# Reading a minibinder interface on an ABM domain protein

A phenylalanine sits on a helix of our target, the ABM domain-containing protein from Actinomycetes, and offers a binder a broad, nonpolar ring. The site around it includes leucines, threonines, a glycine beside a proline, and a few charged side chains. Which binder residues suit such a surface?

Target sequence: MNSPQNPQNKAATTATAEASIQTEIIVAGRVFVPAEDVETFIAEAQSTYPIAAANPGNVLISFCVDDAATGTVTVLEQWTSQEALDRHLATPEVTALFTKWGPHMRNEVRKFDALNERDPRA

Starting minibinder, 68 residues: SERAARLRETLEPLVREADRVFREEDLPAEIKIKELMAYADMIIQLQVDDPEDQEYLRRELRRELEGR

Every structure and binding outcome here is a computed prediction, with nothing measured at the bench.

That phenylalanine is target F98. In the starting design, the binder's second helix meets it with Y39, M42, I43 and L46, while the first helix reaches target T95 and T99. We compare each mutant with the parent sequence, meaning the best design up to that point.

## 1. E17R

Problem: Binder E17 lies on the first helix. What happens if E17R reverses its charge?

Solution: Predicted affinity falls steeply. In the parent sequence, the glutamate rests against target T95 and hydrogen-bonds to T99, but the mutant has no reliable bound position. A carboxylate can accept a hydrogen bond from a threonine hydroxyl, and the longer, donor-rich arginine probably cannot reproduce that arrangement.

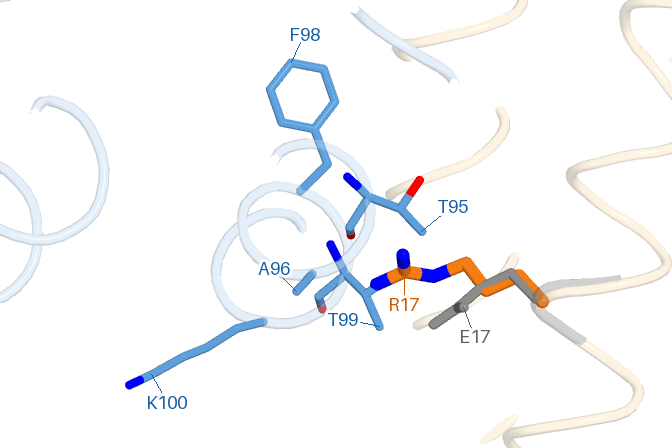
E17R is laid onto the parent's pose near target T95, F98 and T99, with the old side chain gray, the new one orange and target residues blue. In every panel, a dashed line is a polar contact in that particular model; the text goes by what most predictions agree on, which may be fewer bonds.

## 2. E17S

Problem: How does a small, neutral hydroxyl fare at the same position, in E17S?

Solution: This mutant ranks far worse, and its placement on the target is uncertain. Serine can form hydrogen bonds, but it may be too short to reach target T99 or lean on T95. Together, the two replacements suggest that both reach and chemistry matter, and E17 stays.

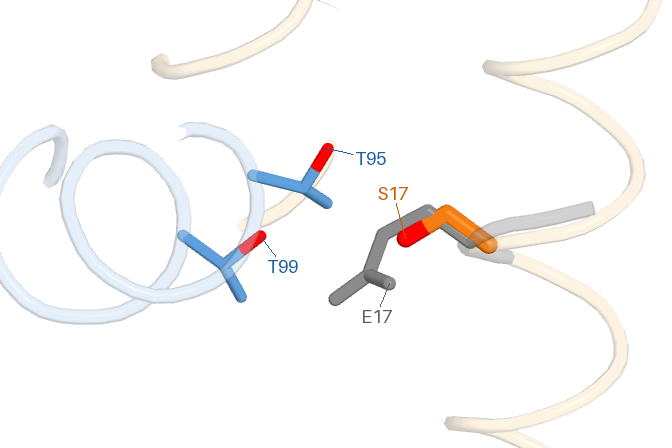
E17S is superimposed on the parent's pose beside target T95 and T99.

## 3. A38S

Problem: On the binder's second helix, A38S adds a single hydroxyl. What does that do?

Solution: It is predicted to impair binding, so alanine remains. Its methyl group lies against the ring of target P103, whereas the serine mutant cannot be placed with confidence. A likely cost is that the hydroxyl gives up water without finding a polar partner.

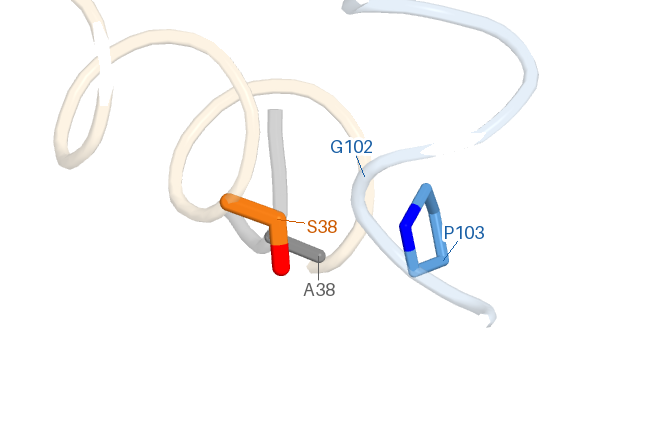
A38S is shown with target G102 and P103.

## 4. Q47R

Problem: Near the end of the binder's second helix, Q47R exchanges an amide for a positive charge. Which way does the prediction move?

Solution: Predicted affinity rises sharply. Glutamine lies against target D86 and L89; arginine keeps both contacts and adds a salt bridge to D86. The gain plausibly comes from pairing opposite charges while the arginine's hydrocarbon stem still covers the leucine. Q47R enters the parent sequence.

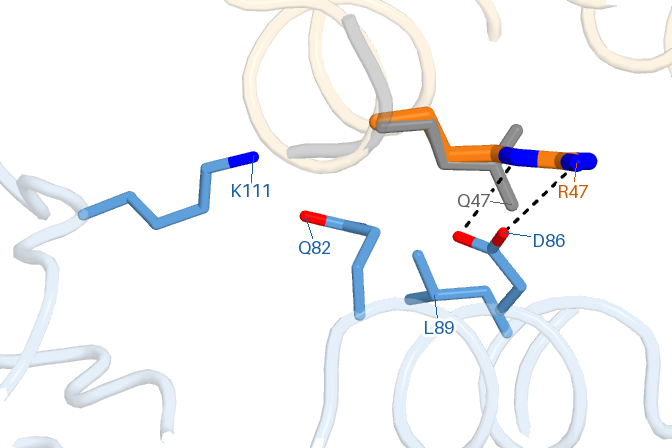
Q47R appears among target Q82, D86, L89 and K111.

## 5. R6H

Problem: Early in the binder's first helix, what follows when R6H puts an imidazole ring in place of arginine's charged tip?

Solution: The mutant comes out behind in the prediction. In the current parent sequence, R6 also forms a salt bridge with target D86, which histidine only grazes. Being shorter and mostly neutral, histidine is presumably a poorer partner for aspartate. Elsewhere, binder E17 gains packing against target T99, and binder A38 loses it against target G102. We keep R6.

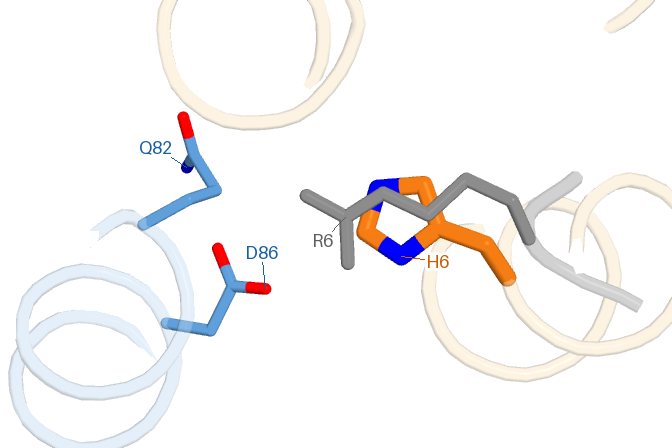
R6H is drawn next to target Q82 and D86.

## 6. L46Q

Problem: L46Q makes a residue of the binder's second helix polar with little change in size. How does it rank?

Solution: It ranks far worse. Binder L46 nestles among target V27, L89 and F98, while its backbone hydrogen-bonds to target Q82 and K111. With glutamine, no dependable binding arrangement emerges. An amide is probably a poor match for this nonpolar patch, and leucine stays.

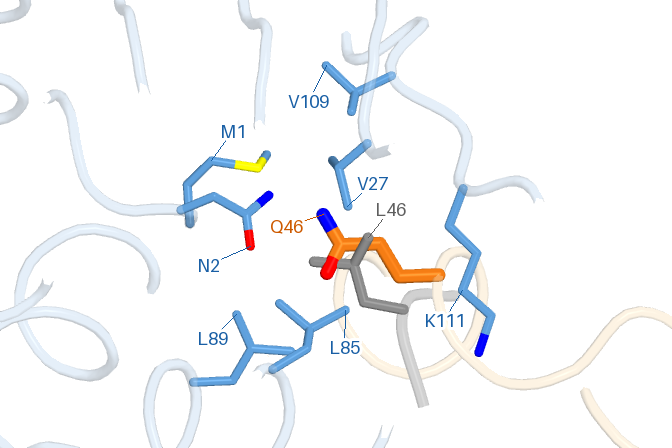
L46Q is shown with target residues including V27, L85, L89 and K111.

## 7. Q45Y

Problem: One residue earlier in the binder, Q45Y introduces an aromatic ring. What should we expect?

Solution: The predicted effect is strongly negative. In the parent sequence, Q45 hydrogen-bonds to target N107 and the backbone of target V109, while tyrosine makes no consistent contact. Lost bonds need not be the whole explanation, since the rigid, bulky ring may simply fit badly here. The replacement is dropped.

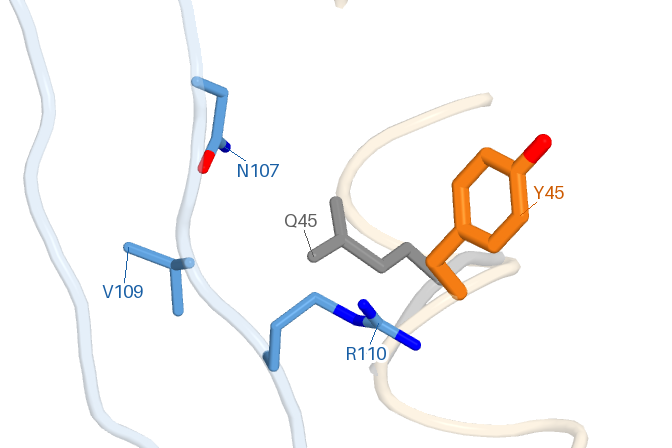
Q45Y is pictured beside target N107, V109 and R110.

## 8. Y39W

Problem: Midway along the binder's second helix, Y39W enlarges an aromatic side chain. What is the result?

Solution: Predicted affinity falls a long way. Tyrosine contacts target T95, F98 and T99, and tryptophan retains only F98 and T99. Its neighbours suffer too: binder A38 loses target G102 and P103, and binder I43 loses target L89. The larger ring may be propping the helix away from the surface, and it is not kept.

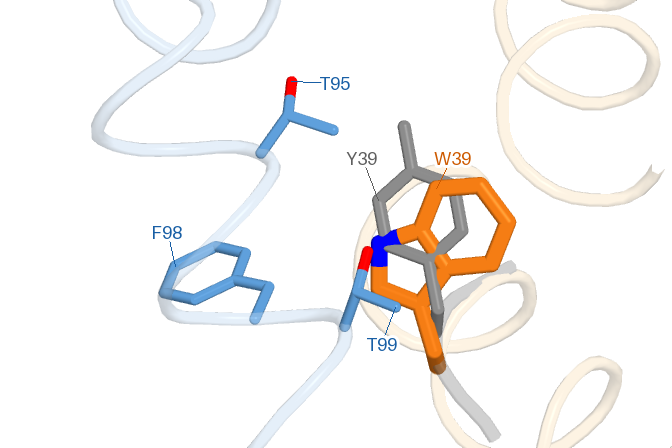
Y39W is displayed with target T95, F98 and T99.

## 9. Y39D

Problem: What if Y39D puts a short, acidic side chain there?

Solution: This is predicted to impair binding severely, leaving the parent sequence unchanged. The tyrosine's contacts with target T95, F98 and T99 give way to a complex too uncertain to interpret. One reasonable inference is that burying a charge beside the target's phenylalanine costs too much.

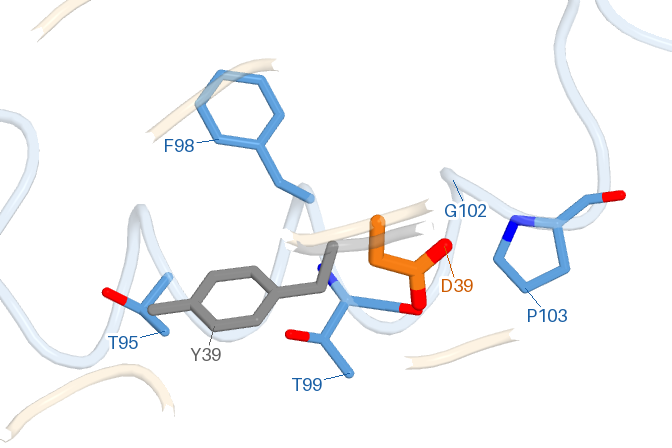
Y39D is seen near target T95, F98, T99, G102 and P103.

## 10. Q45E

Problem: Q45E preserves the shape of the binder's glutamine but adds a negative charge. Does it matter?

Solution: The ranking is essentially unchanged. Glutamate loses the hydrogen bonds to target N107 and V109 and only brushes target K111. Those bonds therefore seem dispensable, which points to bulk or shape as the trouble with Q45Y. The parent sequence retains Q45.

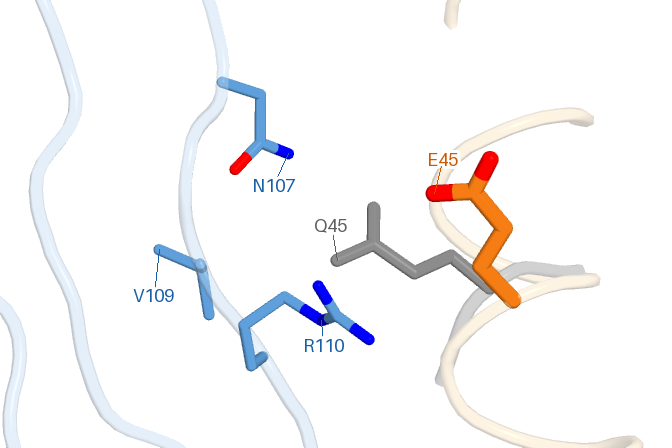
Q45E is drawn alongside target N107, V109 and R110.

## 11. L46G

Problem: L46G removes a side chain from the binder's second helix altogether. How does the design respond?

Solution: It comes out far behind in the prediction, with no trustworthy placement. Glycine could in principle keep the backbone bonds to target Q82 and K111, but it has nothing to set against V27, L89 and F98. It may also loosen the helix. We keep leucine.

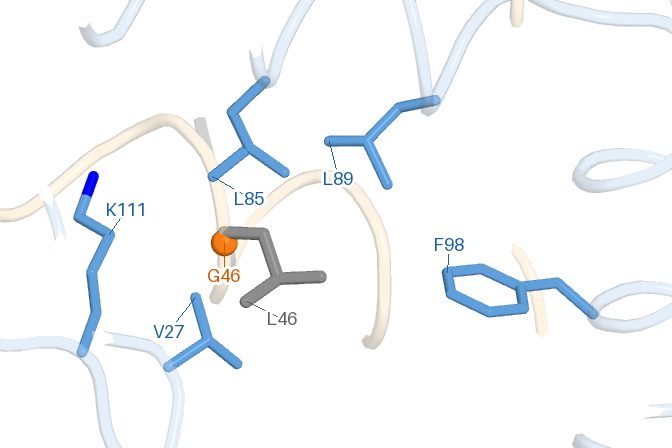
L46G is overlaid on the parent's pose among target V27, L85, L89, F98 and K111.

## 12. M42L

Problem: In the binder's second helix, M42L trades a flexible nonpolar side chain for a branched one. What changes?

Solution: Predicted affinity holds about level. Methionine lies against target F98 and M105; leucine keeps both and reaches N107, while binder E17 gains packing against target T99. Either nonpolar residue seems adequate, and additional contacts do not guarantee a better rank. M42 stays.

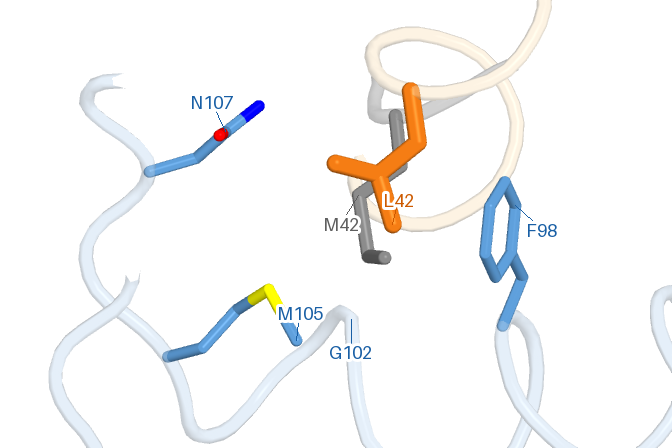
M42L appears with target F98, G102, M105 and N107.

## 13. L46W

Problem: How does L46W fare, with a much larger hydrophobic group at binder position 46?

Solution: It ranks far worse and is set aside. The prediction cannot settle on a bound arrangement, so we can only infer that tryptophan overfills the space by target V27, L89 and F98. Taken with glutamine and glycine, it suggests a need for both nonpolar character and moderate size.

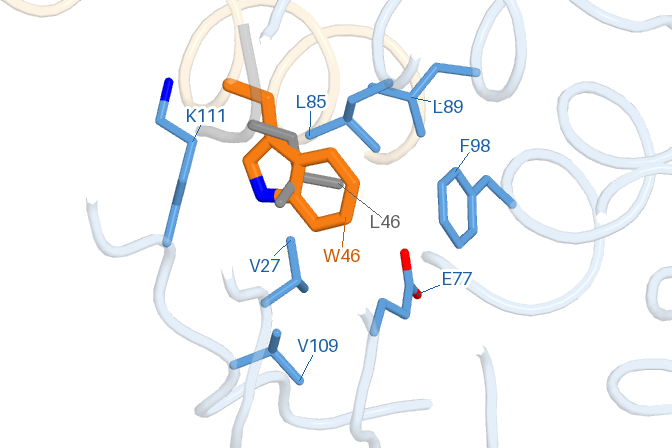
L46W is shown amid target residues including V27, L85, L89 and F98.

## 14. A38R

Problem: A38R replaces a methyl group on the binder with a long, positive side chain. What is its effect?

Solution: The predicted effect is large and negative. In the parent sequence, alanine sits close against target G102 and P103, while the mutant's position is unresolved. As with serine, a larger and more polar group seems ill suited to this close approach. Alanine remains.

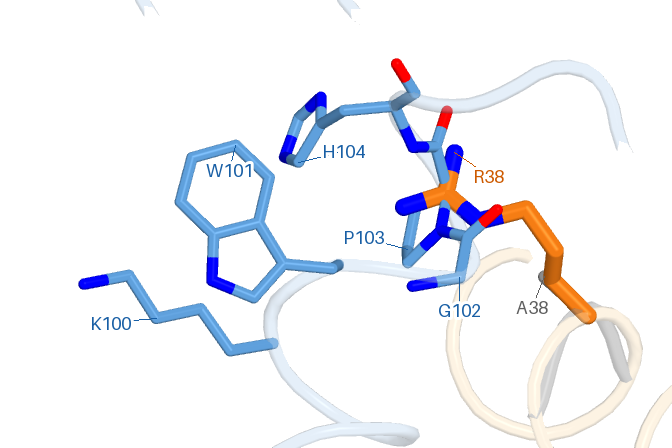
A38R is placed on the parent's pose beside target K100, W101, G102, P103 and H104.

## 15. E35M

Problem: Earlier in the binder's second helix, E35M exchanges an acid for a thioether. Where does this mutant land?

Solution: It ranks better. Glutamate contacts target P103, and methionine spans both P103 and T99, although binder Y39 loses its own contact with T99. A flexible, uncharged side chain probably suits the proline ring and threonine methyl better than a carboxylate does. E35M joins Q47R in the parent sequence.

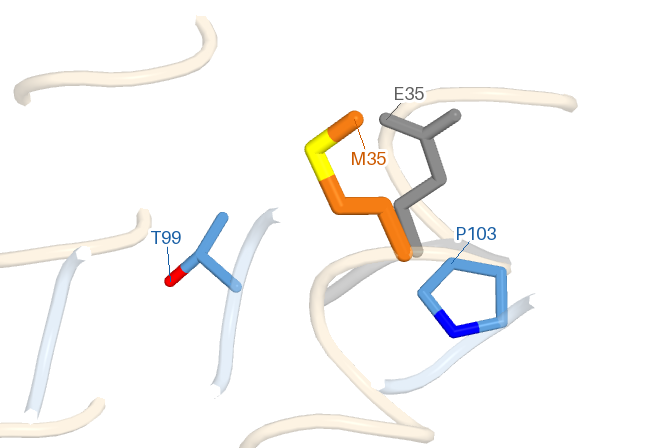
E35M is pictured with target T99 and P103.

## 16. Y39G

Problem: What happens when Y39G leaves binder position 39 without a side chain?

Solution: The replacement is predicted to improve binding and is carried forward. Tyrosine lies against target T95 and F98, whereas glycine only skims F98, T99 and G102. New contacts form elsewhere: binder P13, E17 and L36 meet target A90, A96 and T99, respectively. In exchange, binder I43 loses target L89, binder L46 loses target F98, and binder Q45 loses its bond to the target V109 backbone.

Removing the ring may let both helices settle differently against the target. That reading also fits tryptophan, which adds bulk, and aspartate, which brings a charge, although both are tested without M35.

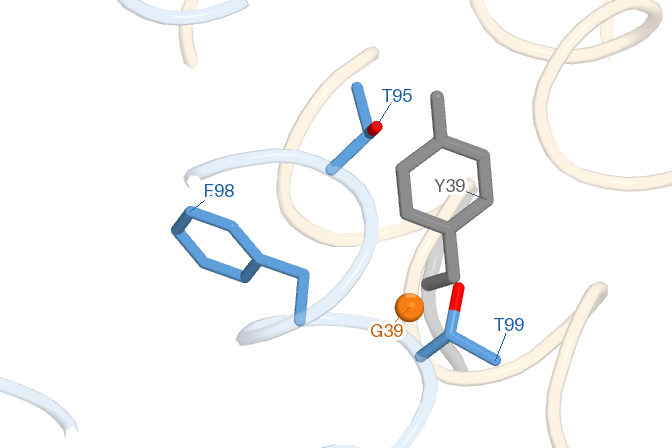
Y39G is drawn with target T95, F98 and T99.

## The resulting design

The best design overall carries E35M+Y39G+Q47R. It ranks far better than the start, and its interface is predicted with confidence.

Final sequence: SERAARLRETLEPLVREADRVFREEDLPAEIKIKMLMAGADMIIQLRVDDPEDQEYLRRELRRELEGR

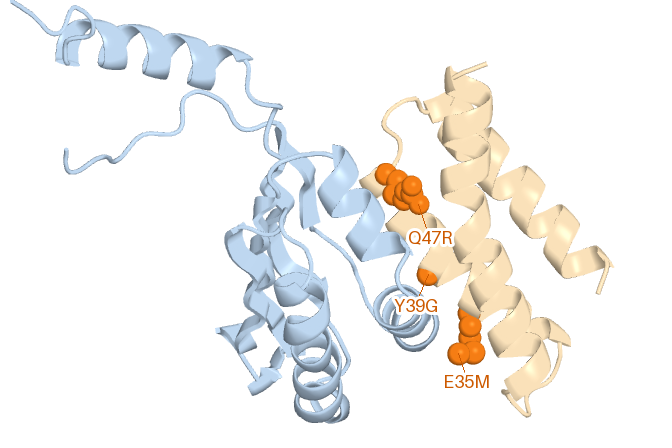
The whole complex shows the target in pale blue and the binder in pale orange, with orange spheres marking the replacements E35M+Y39G+Q47R.

## What does this target want from a binder?

The predictions favor a nonpolar centre of carefully limited size. Binder L46 covers target V27 and L89, while binder M42 and I43 meet target F98. Leucine serves about equally well at position 42, but polar, absent or oversized side chains fare badly at 46. Along the target stretch from T95 to P103, the preferred binder residues are methionine at 35, alanine at 38 and glycine at 39. Avoid added bulk or polarity at 38, and a larger ring or an acid at 39.

Around that centre, the predictions favor polar side chains with matching reach and chemistry: binder arginines at 6 and 47 for target D86, and glutamate at 17 for target T99. Binder D49 pairs with target K111, though no mutant tests its contribution. At binder position 45, glutamine and glutamate rank alike, and tyrosine is best avoided.